# Editing a minibinder against the ADP-ribose pyrophosphatase YjhB

Target, YjhB from Aestuariispira insulae: MIMADGERFKLPASVFVMAREAGRVLLLRRNNTGWMDGHFSLPAGRIKGGETLVSAARRELEEETSLVAKESALFLAHVLHSRNEDGQEWTGYFFECSRFDGSPYLNEPNKHDRLGWYEADQYPSPLVPYVAQALSAIRCSQPFSAYGWAATG

Starting binder, 79 residues: LDPIYLFDRRTRSGRRERVRAQVFERRDRDGNPMIVMIVRGEDGSFLEQFPVSEQTREEAEREAIRQYREFDREVYGAQ

In silico complex, binder last:
Amino acid sequence: MIMADGERFKLPASVFVMAREAGRVLLLRRNNTGWMDGHFSLPAGRIKGGETLVSAARRELEEETSLVAKESALFLAHVLHSRNEDGQEWTGYFFECSRFDGSPYLNEPNKHDRLGWYEADQYPSPLVPYVAQALSAIRCSQPFSAYGWAATG
Amino acid sequence: LDPIYLFDRRTRSGRRERVRAQVFERRDRDGNPMIVMIVRGEDGSFLEQFPVSEQTREEAEREAIRQYREFDREVYGAQ
Repeated sequence: MIMADGERFKLPASVFVMAREAGRVLLLRRNNTGWMDGHFSLPAGRIKGGETLVSAARRELEEETSLVAKESALFLAHVLHSRNEDGQEWTGYFFECSRFDGSPYLNEPNKHDRLGWYEADQYPSPLVPYVAQALSAIRCSQPFSAYGWAATG
Repeated sequence: LDPIYLFDRRTRSGRRERVRAQVFERRDRDGNPMIVMIVRGEDGSFLEQFPVSEQTREEAEREAIRQYREFDREVYGAQ
């Protein structure tokens, strides 16, 4: 069989963590990243090879905020299939987490310039648009959404 | 003693709350020093944190207060 690895469509994956405490969600403002700077997002990152999605979510939560969660406390709440304006596609896996140790700490101040607990009716503005969509979908118990596809019909 | 700054704010739901803000020296993930503003509720609960890059404690405090007031107006509409 001929291997066609260079010809296969590849779909990058990112994980996001919606940490919750007392009716609030943990958000970080992006800064100095070159993408959506000044927008609030969730703790997040691209997966690395050799790890599961839930392990990546746990890792990114700890790396960015110092919050420590067991994998058993991370529940997949939403999957978002995004297509960017340049046609690049990716999939986001949004985990919800209500049990964790520690207090939030701004671990990557060169990438984020604000961190806090925000009530769902008072999220800071602006949010990264696909994060805003995912947060809304989670509130409505929608397990899946597409972002950036509306023009394709 | 390090000063504690008090702000009154109104949430989008109309609820009034008072928050406490104070500047702290912390270390980042790599052990480098950084200065942060930490904002807490009256009950002591953590609410927000943001870094400041000014070189002296006094400069950092002024900049942190300026950034918080600017952000608070953008998010909550407080003056």

The site centers on the target's D113–Y118 strand and its flanking loops, P104–P109 and E119–P124. The binder's fourth strand pairs with that target strand. All structures and outcomes here are computed, and none is a laboratory measurement. Each design edits the best design so far and is compared with it.

## Q49->V

Does Q49->V cost us any binding?

Prediction: No, binding holds. On the fourth strand, glutamine hydrogen-bonds to the backbone of target P104 and L106 and packs against Y105 and L106. Valine gives these up but keeps the backbone bond to target L115 and packs there, perhaps compensating. The starting design stays.

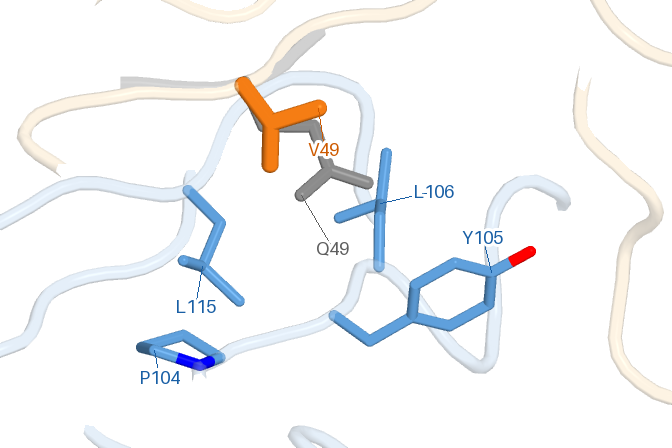
Q49->V, old side chain gray and new orange, with target P104, Y105, L106 and L115 in blue. Throughout, dashed lines are the polar contacts of just the one model drawn; the discussion ignores those that don't recur across predictions.

## E48->Y + Y68->E

Does E48->Y + Y68->E leave binding intact?

Prediction: No, it severely impairs binding, and the complex cannot be modelled reliably. Binder E48 forms a salt bridge with target R114 and a hydrogen bond with Y118, while helical Y68 only grazes R114. Losing the salt bridge is a plausible cause, though neither edit is isolated.

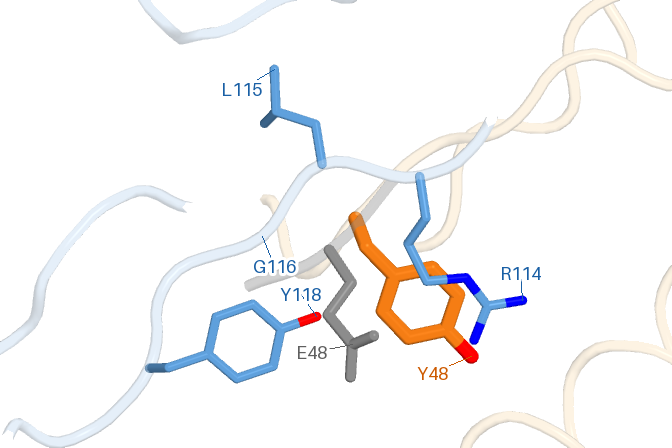
E48->Y beside target R114, G116 and Y118.

## G41->A

Would the G41->A variant bind more weakly or more strongly?

Prediction: More strongly, most likely. Neither residue makes steady target contact from this loop, and binder E48 stops packing on target Y118, so contacts do not explain the gain. The edit carries forward.

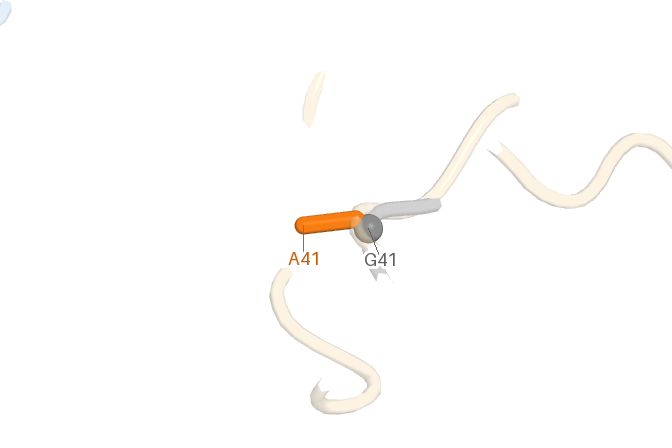
G41->A, with no target residue near enough to draw.

## L47->R

Does L47->R hurt binding?

Prediction: Yes, badly, leaving no dependable bound arrangement. Binder L47 pairs with target W117 through its backbone. Arginine could offer the same backbone atoms, so leucine's hydrophobic side chain may help hold the strand in place.

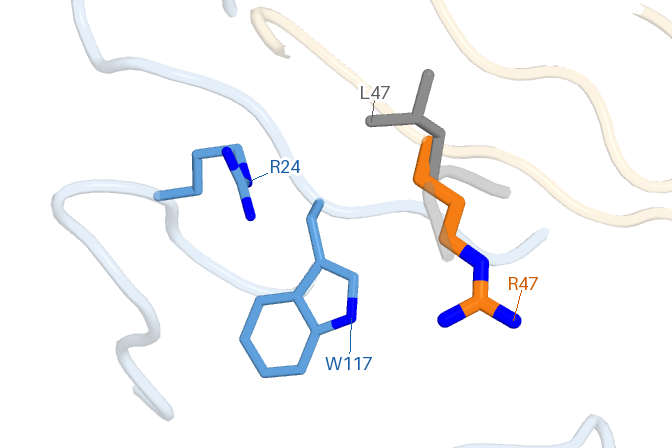
L47->R beside target R24 and W117.

## F71->V

True or false: F71->V makes a weaker binder.

Prediction: True. From the binder's helix, phenylalanine packs against target F40 and R114, whereas valine reaches only R114. Binder V75 picks up F40, but this apparently cannot replace the large ring.

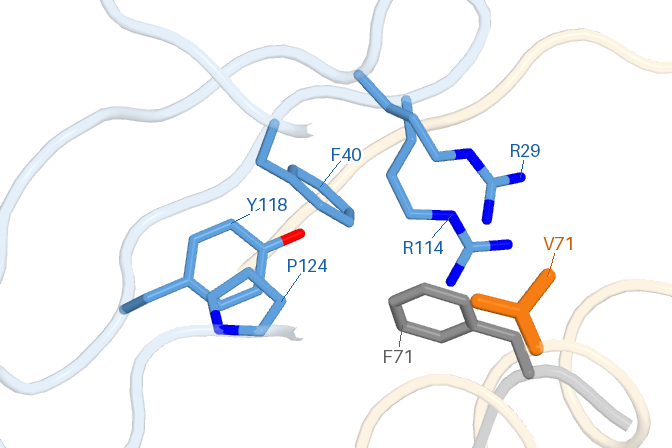
F71->V with target F40, R114, Y118 and P124.

## R29->Y + Q67->G + F71->M

Does the R29->Y + Q67->G + F71->M variant bind less or more avidly?

Prediction: Far less avidly, and its placement is uncertain. The edits replace a loop arginine touching target E63 and N107, a glutamine skimming R114, and the ring against F40. Glycine may also destabilize the binder's helix. Their separate effects are unknown.

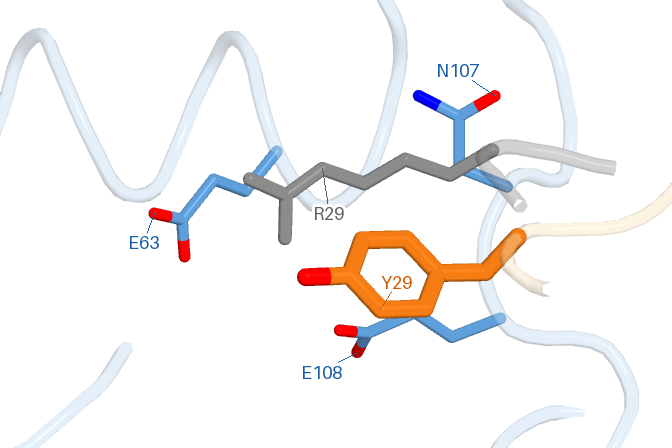
Binder R29->Y near target E63, N107 and E108.

## Q49->M

Does Q49->M cost us any binding?

Prediction: No, it gains binding. Methionine loses glutamine's side-chain hydrogen bonds but keeps the backbone bond to target L115. Unlike valine, it still packs on target Y105 and L106, suggesting that a long nonpolar side chain suits this patch. The edit carries forward.

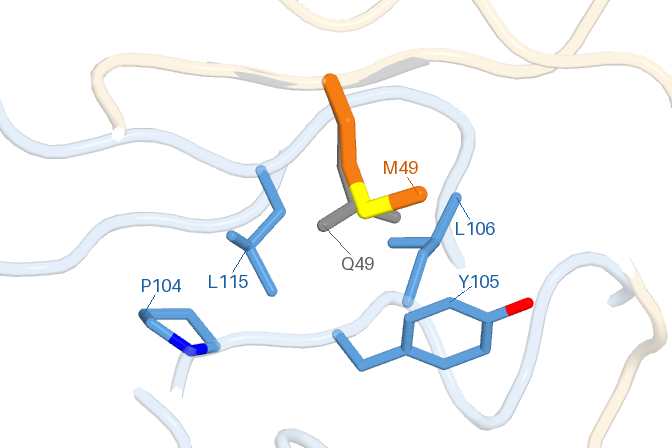
Q49->M with target P104, Y105, L106 and L115.

## L47->Q + P51->M + F71->H

Does L47->Q + P51->M + F71->H leave binding intact?

Prediction: No, it greatly impairs binding, with no credible docked structure. Binder L47 pairs with target W117, P51 rests on L106 and D113, and F71 now touches F40, R114, Y118 and P124. Making positions 47 and 71 more polar may contribute.

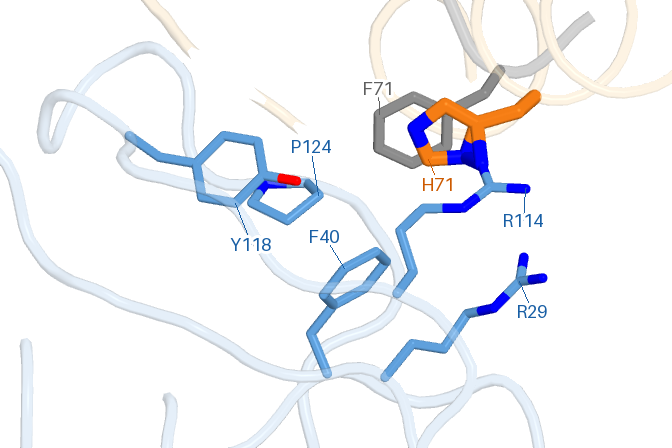
F71->H among target F40, R114, Y118 and P124.

## M49->P + F50->M

Would the M49->P + F50->M variant bind more weakly or more strongly?

Prediction: Much more weakly, and the model cannot settle on a complex. Binder M49 bonds to target L115 through its backbone, and proline lacks the amide hydrogen used in strand pairing. The ring that packs on target R114 also goes, so either edit could matter.

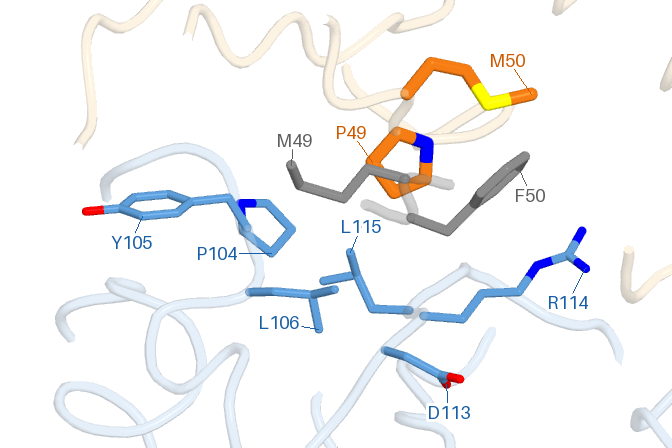
M49->P + F50->M beside target Y105, L106, R114 and L115.

## F46->I + E74->L

Does F46->I + E74->L hurt binding?

Prediction: Yes, severely. Binder F46, just before the fourth strand, lies against target P104, L115 and W117, while isoleucine retains only P104. Position 74 has no steady target contact either way, making the lost ring the likelier cause.

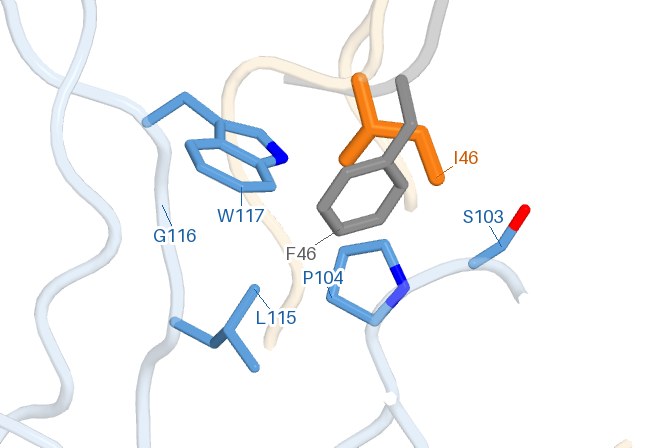
F46->I with target P104, L115 and W117.

## P51->V + E61->D

True or false: P51->V + E61->D makes a weaker binder.

Prediction: False, it makes a stronger one. Valine gives up proline's packing on target L106, keeps that on D113, and adds a backbone hydrogen bond to D113. Longer strand pairing may explain the gain, although the helix edit, which makes no steady target contact, is not tested separately. Both carry forward.

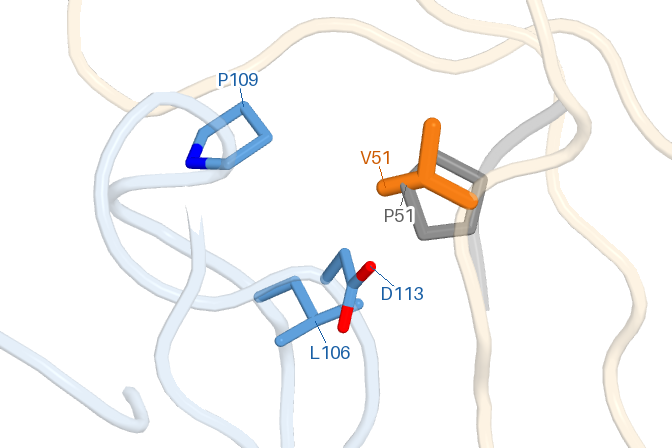
P51->V beside target L106, P109 and D113.

## D28->F + R29->I + L47->D

Does the D28->F + R29->I + L47->D variant bind less or more avidly?

Prediction: Far less avidly. Binder position 28 leaves target P109. Isoleucine at 29 takes over that contact but loses arginine's backbone bond to target N107 and salt bridge with E108. Binder D47 still pairs with target W117 and adds a salt bridge with R24, which does not rescue the combination.

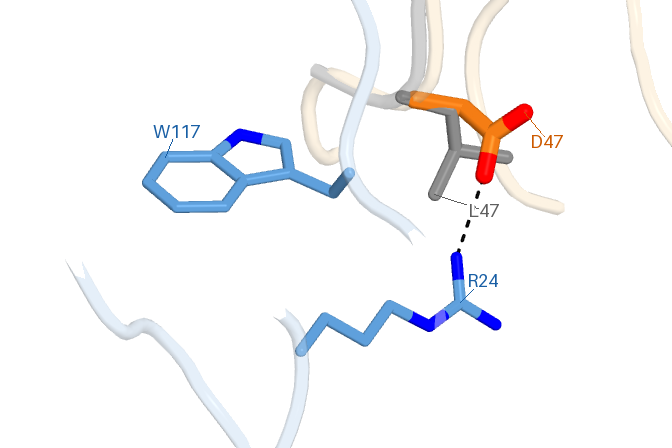
L47->D beside target R24 and W117.

## F46->L + E48->M + M49->I

Does F46->L + E48->M + M49->I cost us any binding?

Prediction: Yes, a great deal. Binder L46 loses the ring's contacts with target L115 and W117, and M48 loses the polar links to R114 and Y118. Binder I49 keeps methionine's contacts and adds packing on target L115, so suspicion falls on the other two edits.

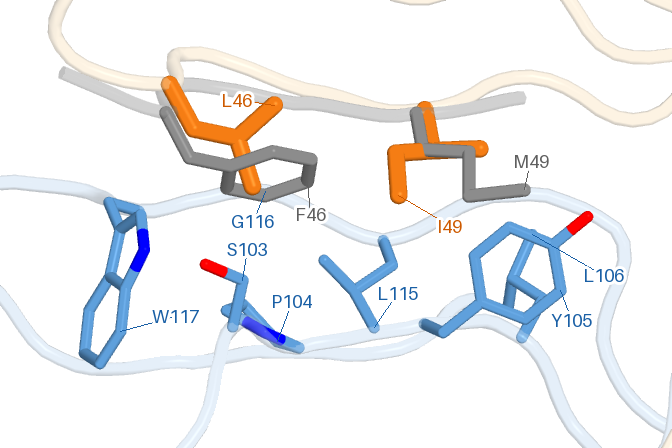
M49->I and F46->L with target P104, Y105, L106, L115 and W117.

## A64->G

Does A64->G leave binding intact?

Prediction: Yes, essentially untouched. This helix position has no lasting target contact before or after. Binder M34 gains packing on target L106 without clear benefit, and the edit is not kept.

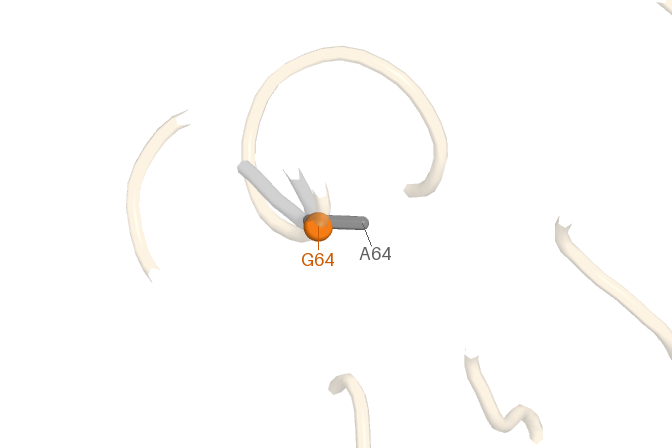
A64->G, with no target residue within drawing range.

## R27->Y + M49->D + Y76->N

Would the R27->Y + M49->D + Y76->N variant bind more weakly or more strongly?

Prediction: Much more weakly, with no trustworthy binding geometry. Binder R27 makes a backbone hydrogen bond with target Y105, and Y76 packs on Q122. Aspartate at 49 would put a charge against target Y105 and L106, one possible cause among the three edits.

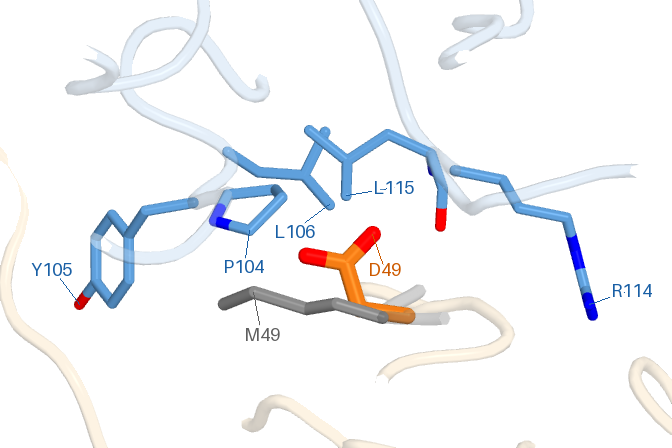
M49->D, laid onto the earlier design's pose, near target Y105, L106 and L115.

## F50->R

Does F50->R hurt binding?

Prediction: Yes, greatly. Both side chains pack against target R114, but arginine brings a like charge where phenylalanine offers a neutral aromatic face. Repulsion probably contributes. Binder F71 also loses target P124.

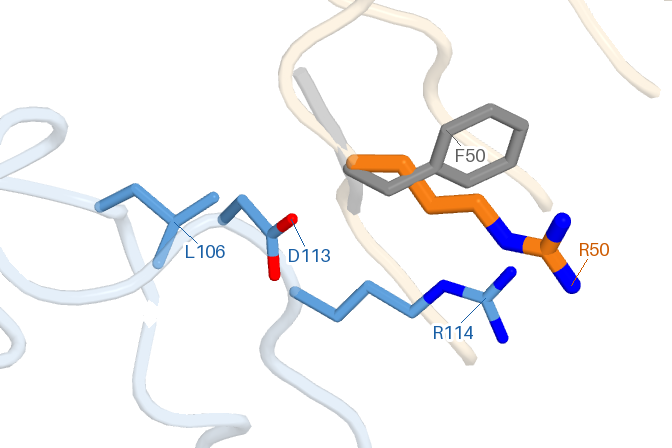
F50->R with target L106, D113 and R114.

## F46->W

True or false: F46->W makes a weaker binder.

Prediction: False, binding barely shifts. Tryptophan preserves the packing on target P104, L115 and W117 and adds G116. Either aromatic seems to cover this patch adequately, and phenylalanine stays.

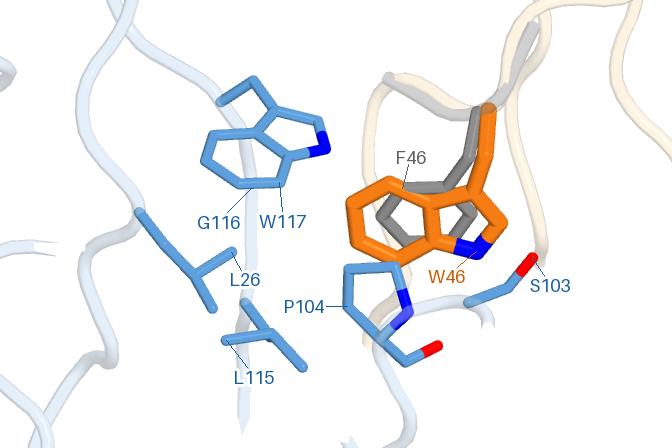
F46->W with target P104, L115, G116 and W117.

## L6->P + R26->A + T56->D

Does the L6->P + R26->A + T56->D variant bind less or more avidly?

Prediction: More avidly. On the binder's second strand, alanine only brushes target Y105, where arginine packs against it. Positions 6 and 56 make no steady target contact. The contacts leave the gain unexplained, and all three edits are kept together.

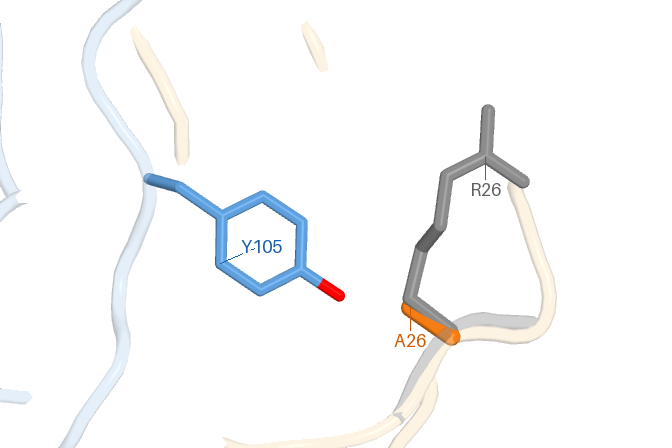
R26->A beside target Y105.

## What this target wants

The best design overall combines L6->P + R26->A + G41->A + Q49->M + P51->V + T56->D + E61->D. It is predicted to bind far better than the start, with a confidently modelled interface.

Final binder: LDPIYPFDRRTRSGRRERVRAQVFEARDRDGNPMIVMIVRAEDGSFLEMFVVSEQDREEADREAIRQYREFDREVYGAQ

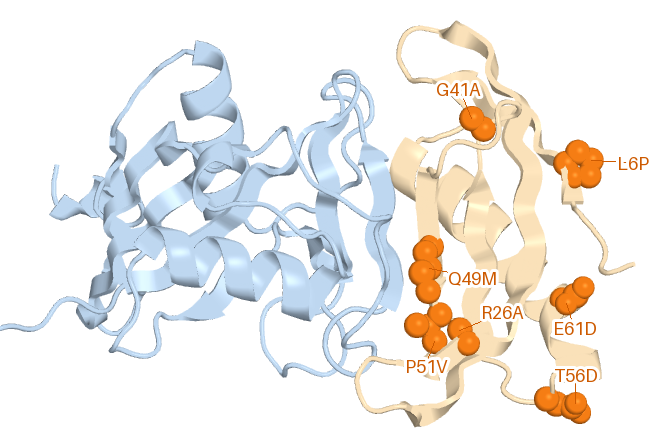
The final complex, target pale blue and binder pale orange, with changed side chains as orange spheres.

The predictions favor a binder strand whose positions 47, 49 and 51 pair with the backbone of target W117, L115 and D113. For side chains, they favor leucine at 47, methionine at 49 against target Y105 and L106, and valine at 51, though that edit is never tested alone. Aromatic rings suit binder position 46 over target P104, L115 and W117, position 50 against R114, and position 71 against F40. Binder E48 and R29 supply salt bridges to target R114 and E108, and appear worth keeping, although they are only replaced in combinations.

The predictions argue against arginine at binder 47 or 50 and valine at 71. More tentatively, they disfavor aliphatic residues at 46 and proline or aspartate at 49.